# Reshaping a minibinder for a Planctomycetota amino acid-binding protein

Let's begin on the surface that the binder covered: a stretch of β-strands, bordered by loops and a helix, where hydrophobic side chains lay among acidic ones. It belonged to our target, an amino acid-binding protein from a Planctomycetota bacterium.

The target sequence, possibly a single domain: MIRKQLSFFLANKPGTWVRIGKAFKEGGVNILALTVSDTVDHAVVRLIVDDPQKALEILEERGLIVLEGEVLEIHLPNSPGKFLEIAEKCAAAGINIDYVYGSLPSQESREGTLYLHVSDLEKAQQVLS

The starting minibinder, 69 residues long: PSELEEIKERLRKFFSDEEIKLMLIYFFPAVIKDGAKIRVKNPELREILEEFEDYVKEHPEEAEKELLQ

The predicted pose of the binder on its target:
């Protein structure tokens, strides 16, 4: 499944995340997943939300520059070797996995959710389906 | 001055040198490779970023070399 991802920069200072969190709460936007890459003075945030258009509007109203992109959403069982299978299929198809983030499975669900940014999104969707 | 340097100079009115570097490292590879879109509300800044996107797409090797300096 292909998901919208919103990326933006935040200053690496106390309180910055509180402002974003309040804006999303007030706008009724739920964060489904995120990852953060730390730099010297900024954090690079990558975000999956339930309402990407609303989140984009909220971020734009606050003067943020937002990168609107796409990632592959994959569900996998909590078993040894399942991520290796994904990595092997991508490698065999000549697809690079640029980064991955997501959640671990719970006991109730037995499946985790991963978000992959890859060098060829449509091909990855085909080979991982 | 090169076209890239003129664009960067216009961007400096809105961004620090670090922020420009971060856009080039984290945003523009996705713009070039995956068709991701940079979104911003300010229309003057949007125009500059569109010129920057176009330049980087047309001259990917030159833009990459400049970034890594």
């Amino acid at each position: 499944m292909i998901r919208k991802q919103l990326s933006f920069f935040l200053a690496n200072k106390p309180g910055t995340w509180v402002r974003i969190g309040k804006a999303f709460k007030e706008g009724g936007v739920n964060i489904l997943a995120l990852t953060v890459s730390d730099t010297v003075d900024h954090a690079v945030v990558r975000l999956i939300v339930d309402d990407p258009q609303k989140a984009l509007e909220i971020l734009e109203e606050r003067g943020l520059i937002v990168l609107e992109g796409e990632v592959l959403e994959i569900h996998l069982p909590n078993s040894p070797g399942k991520f290796l299978e994904i990595a092997e299929k991508c490698a065999a198809a000549g697809i690079n996995i640029d980064y991955v983030y997501g959640s671990l499975p719970s006991q109730e669900s037995r499946e985790g959710t991963l978000y992959l940014h890859v060098s060829d999104l449509e091909k990855a969707q085909q080979v991982l389906s | 001055p090169s076209e890239l340097e003129e664009i960067k100079e216009r961007l400096r009115k809105f961004f620090s040198d670090e922020e420009i570097k971060l856009m080039l490292i984290y945003f523009f590879p996705a713009v070039i490779k995956d068709g991701a879109k940079i979104r911003v509300k300010n229309p003057e800044l949007r125009e500059i970023l569109e010129e920057f996107e176009d330049y980087v797409k047309e001259h990917p090797e030159e833009a990459e070399k400049e970034l890594l300096q």

Every structure and outcome here was computed, so even the believable effects remain unmeasured predictions. Each variant was made from the best design so far, which I'll call the baseline, and compared with it.

## A36K

Ala36, in a binder loop, rested against the target's Leu67. With lysine there, the variant ranked worse. The model could not place it reliably, so there were no contacts to explain why.

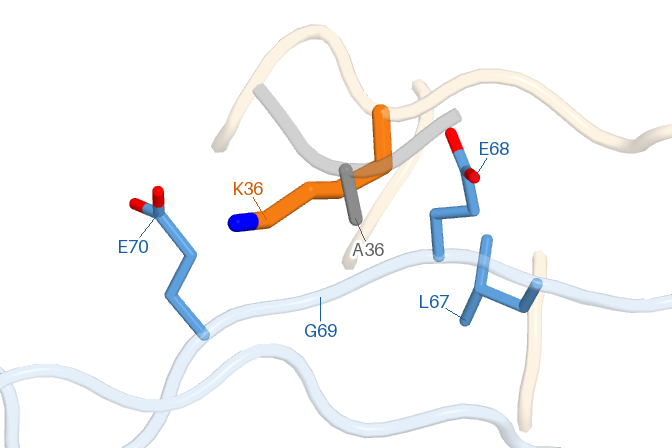
A36K near target Leu67, Glu68, Gly69 and Glu70, with the old side chain gray, the new one orange and target residues blue. The close-ups each come from a single predicted structure, whose polar contacts are dashed; a bond that most other predictions lack is treated as absent in the text.

## A36S

Next, the same alanine beside target Leu67 became serine. Predicted affinity hardly moved, and alanine stayed. Serine kept the Leu67 contact, probably because it was nearly as small.

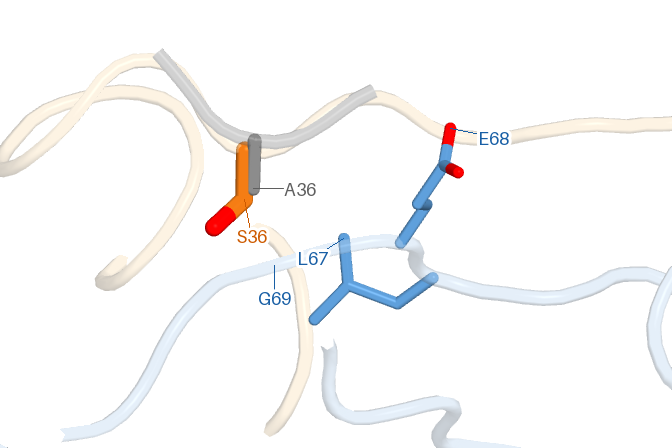
A36S beside target Leu67, Glu68 and Gly69.

## L22V

Leu22, on the binder's second helix, lay against target Phe9, Thr39 and His42. Valine was predicted to be tolerated, leaving the baseline unchanged. It reached only Phe9, but binder Glu19 now touched Phe9 and binder Tyr26 touched Thr39, perhaps compensating.

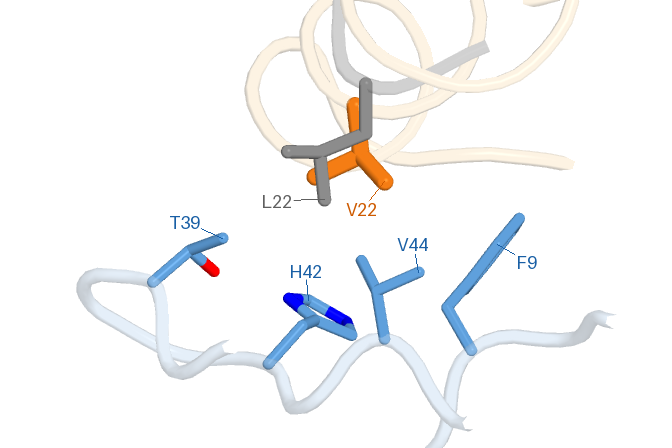
L22V with target Phe9, Thr39, His42 and Val44.

## R39H

Now consider Arg39, on the binder's first strand. It touched target Leu56, formed salt bridges with Glu60 and Glu68, and paired its backbone with Val66. On mutation to histidine, predicted affinity rose, giving a new baseline.

His39 kept the Leu56 contact and the pairing, leaned on Glu60 and hydrogen-bonded to Glu68. A compact ring may have suited this spot better than a flexible charged chain.

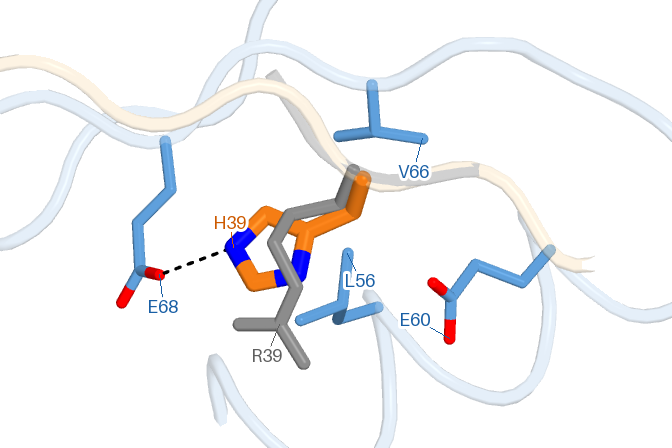
R39H among target Leu56, Glu60, Val66 and Glu68.

## A36K again

On this baseline, lysine again replaced the binder's Ala36, which touched target Leu67. The variant ranked far worse and was dropped.

Lys36 traded Leu67 for contact with target Gly69 and a salt bridge to Glu70. Meanwhile, binder Asp34 lost its hydrogen bond to target His117, and binder Val40 left target Ile65. Those losses may have contributed, though the contacts alone did not establish a cause.

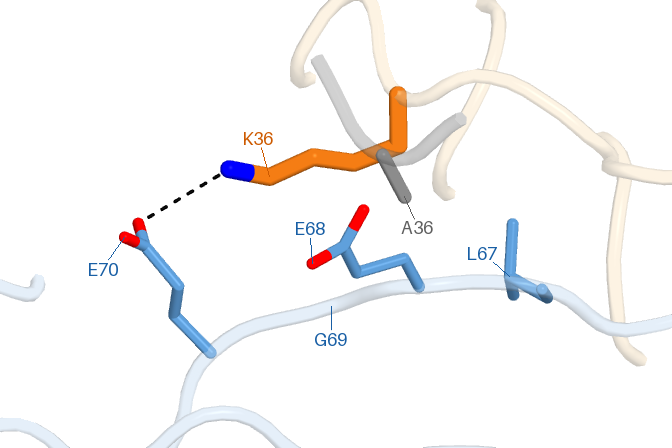
A36K alongside target Leu67, Glu68, Gly69 and Glu70.

## I38L

Ile38, on the binder's strand, only grazed target Ile65, Val66 and Leu67. Leucine ranked about the same and was not kept. It settled against Leu67, and binder Phe27 reached target Phe8, but these additions apparently counted for little.

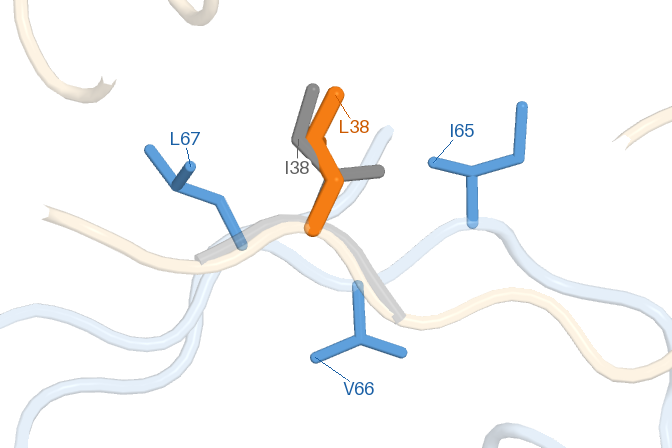
I38L facing target Ile65, Val66 and Leu67.

## E18D

On the binder's second helix, Glu18 sat near the like charge of target Asp41. Shortening it to aspartate left predicted affinity level, so glutamate remained. Asp18 was still close to Asp41, and any repulsion presumably persisted.

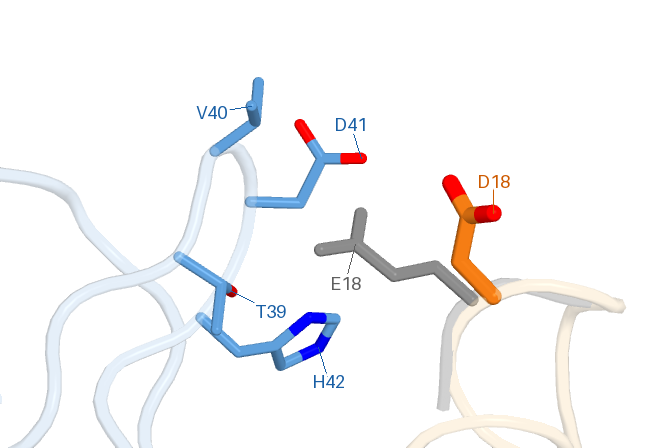
E18D near target Thr39, Val40, Asp41 and His42.

## L45I

Leu45, on the binder's third helix, pressed against target Ile65. The isoleucine variant was superior by the score and became the baseline.

Yet Ile45 only brushed Ile65, so the contacts did not explain the gain. Its different branching might have changed how the binder packed internally.

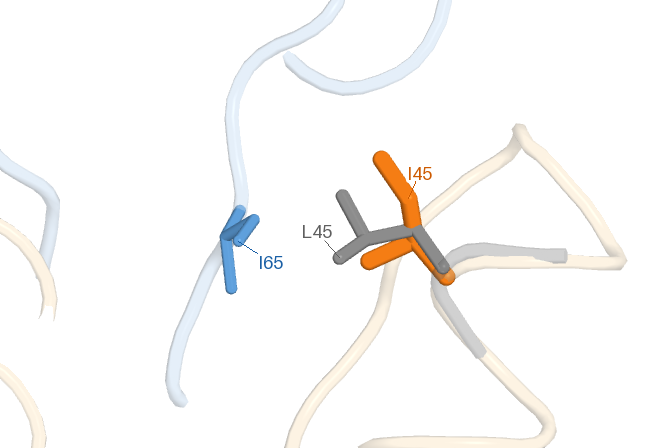
L45I opposite target Ile65.

## H39Y

Back on the binder's strand, His39 touched target Leu56 and Glu60, paired with Val66 and hydrogen-bonded to Glu68. Tyrosine ranked about equally, and histidine stayed.

Tyr39 lay against Glu68 without the hydrogen bond and preserved the rest. That suggested ring packing mattered more here than this particular bond.

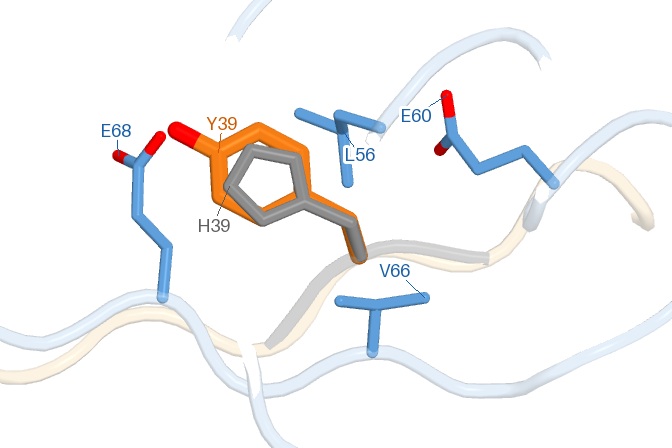
H39Y with target Leu56, Glu60, Val66 and Glu68.

## F27Y

Phe27, on the binder's second helix, nestled among target Ser7, Phe9, Ile65 and Leu67. Tyrosine was predicted to be tolerated, without displacing the baseline.

It hydrogen-bonded to the backbones of Ser7 and Ile65 while retaining the hydrophobic contacts. Those bonds may only have repaid the cost of stripping water from its hydroxyl.

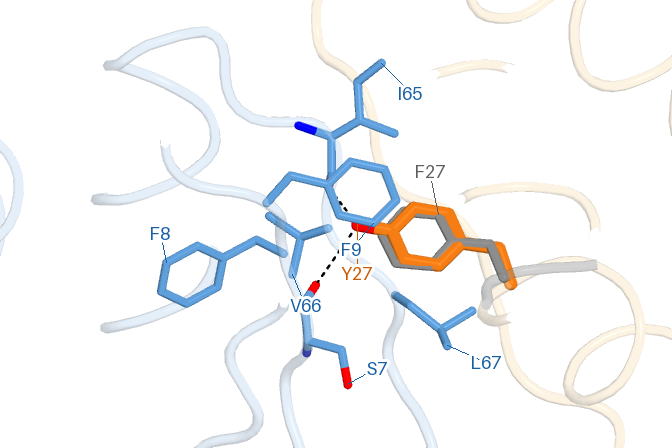
F27Y among target Ser7, Phe8, Phe9, Ile65, Val66 and Leu67.

## K37M

Lys37, on the binder's strand, made a backbone hydrogen bond with target Glu68. With methionine, predicted affinity was essentially unchanged, and lysine remained. The bond survived, probably because it needed neither side chain.

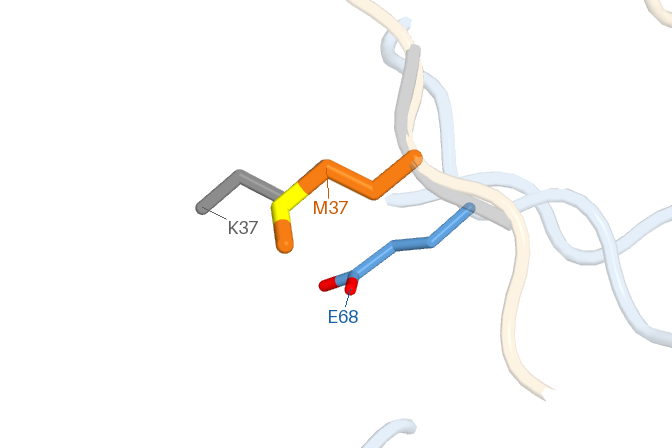
K37M beside target Glu68.

## A36K revisited

With Ile45 now in the binder, Ala36, still against target Leu67, was again mutated to lysine. This time the variant ranked about the same, and alanine stayed.

Lys36 again met target Gly69 and Glu70, and binder Asp34 again lost target His117. New contacts from binder Leu22 to target Val44, and from binder Met23 to target Ile65, may have compensated. The lysine's own contacts could not explain its differing outcomes.

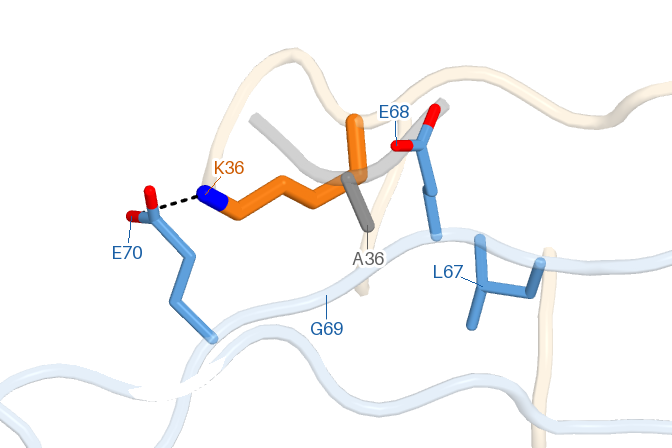
A36K with target Leu67, Glu68, Gly69 and Glu70.

## A30E

Ala30, on the binder's second helix, touched target Leu67. Mutation to glutamate was predicted to be advantageous and was carried forward.

Glu30 kept Leu67, reached target His117 and hydrogen-bonded to target Tyr99. Its length likely brought a hydrogen-bond acceptor to polar groups beyond alanine's reach.

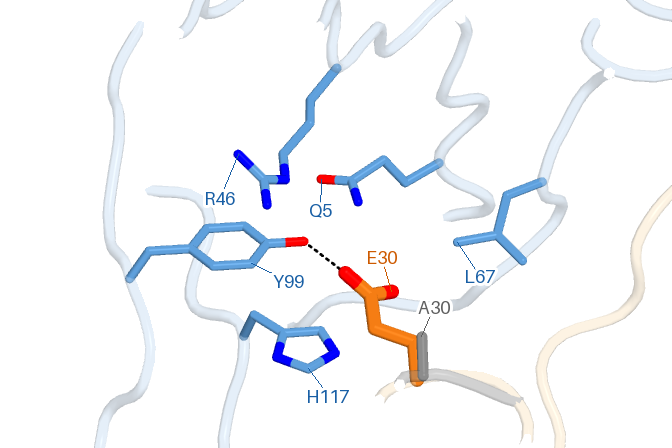
A30E near target Gln5, Arg46, Leu67, Tyr99 and His117.

## D34Y

One turn along the binder's helix, Asp34 hydrogen-bonded to target His117. With tyrosine, predicted affinity was higher, and the baseline moved again.

Tyr34 hydrogen-bonded to target Asp98 and lay against His117 and Ser119. This broader contact seemed to outweigh the loss of the bond between binder Glu30 and target Tyr99.

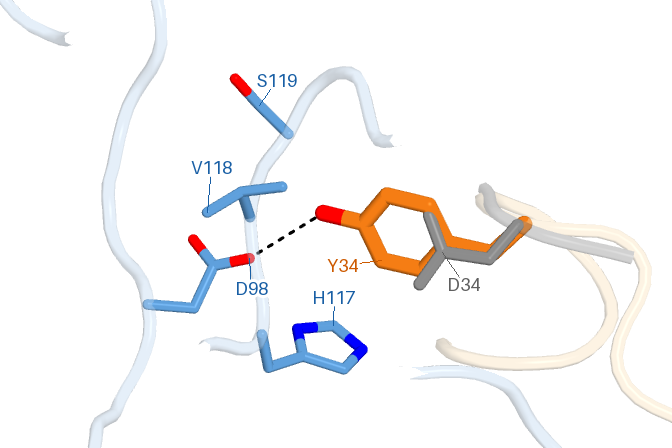
D34Y with target Asp98, His117, Val118 and Ser119.

## E30H

The binder's Glu30 now touched target Leu67 and hydrogen-bonded to His117. The histidine variant was inferior by the score, so glutamate stayed.

His30 touched both residues but made no hydrogen bond. Since alanine had also lacked one, a polar partnership probably mattered at this position.

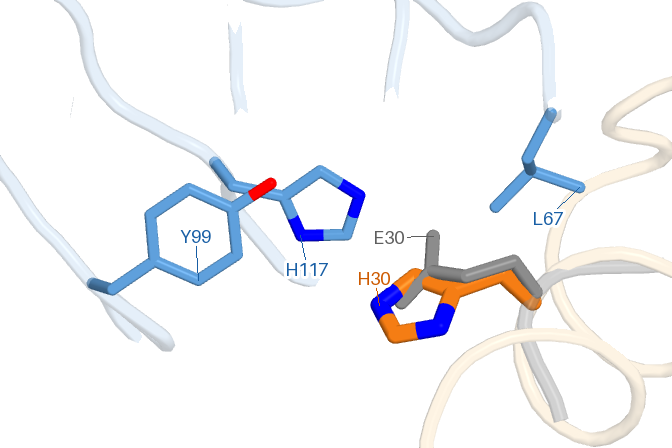
E30H beside target Leu67, Tyr99 and His117.

## E18K

Binder Glu18 lay against target Asp41 and hydrogen-bonded to its backbone, despite their like charges. Reversing the charge with lysine left the ranking about the same, and the baseline stood.

Lys18 still touched Asp41, exchanging the backbone bond for a salt bridge, while binder Phe27 gained target Val66. The exchange may have been roughly even.

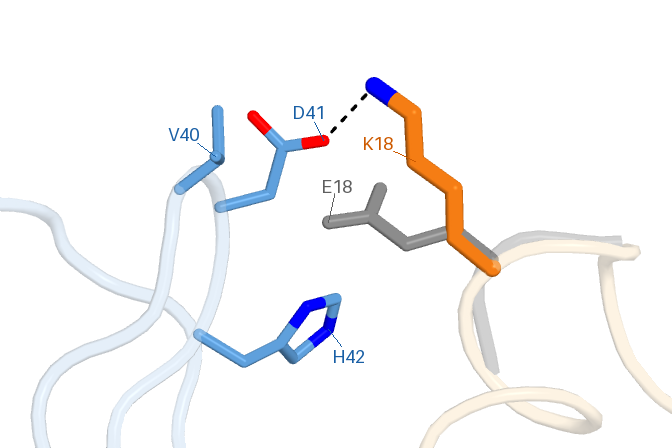
E18K near target Val40, Asp41 and His42.

## The resulting design

The best design carried A30E, D34Y, R39H and L45I. It ranked far better than the start, and its interface was predicted with confidence.

Its sequence: PSELEEIKERLRKFFSDEEIKLMLIYFFPEVIKYGAKIHVKNPEIREILEEFEDYVKEHPEEAEKELLQ

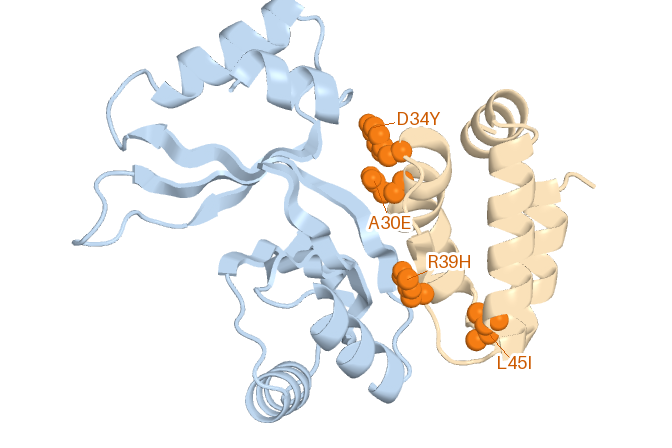
The whole complex, with the target pale blue, the binder pale orange and the side chains changed by A30E, D34Y, R39H and L45I as orange spheres.

So what did this target want? In the models, hydrophobic binder residues carried the centre: Phe15, Leu22, Met23, Tyr26, Phe27 and Ile38 together covered target Phe9, Val44, Ile65 and Leu67. Beside them, binder positions 37 and 39 paired their backbones with target Glu68 and Val66, and binder Lys41 formed a salt bridge with target Glu61.

Around that centre, the predictions favored a ring at binder position 39, a hydrogen-bonding glutamate at 30, tyrosine at 34 and, for unclear reasons, isoleucine at 45. They disfavored histidine at 30 and supported a small residue at 36, where lysine ranged from tolerated to severely damaging. Acidic as this surface was, new salt bridges from binder positions 18 and 36 never raised predicted affinity.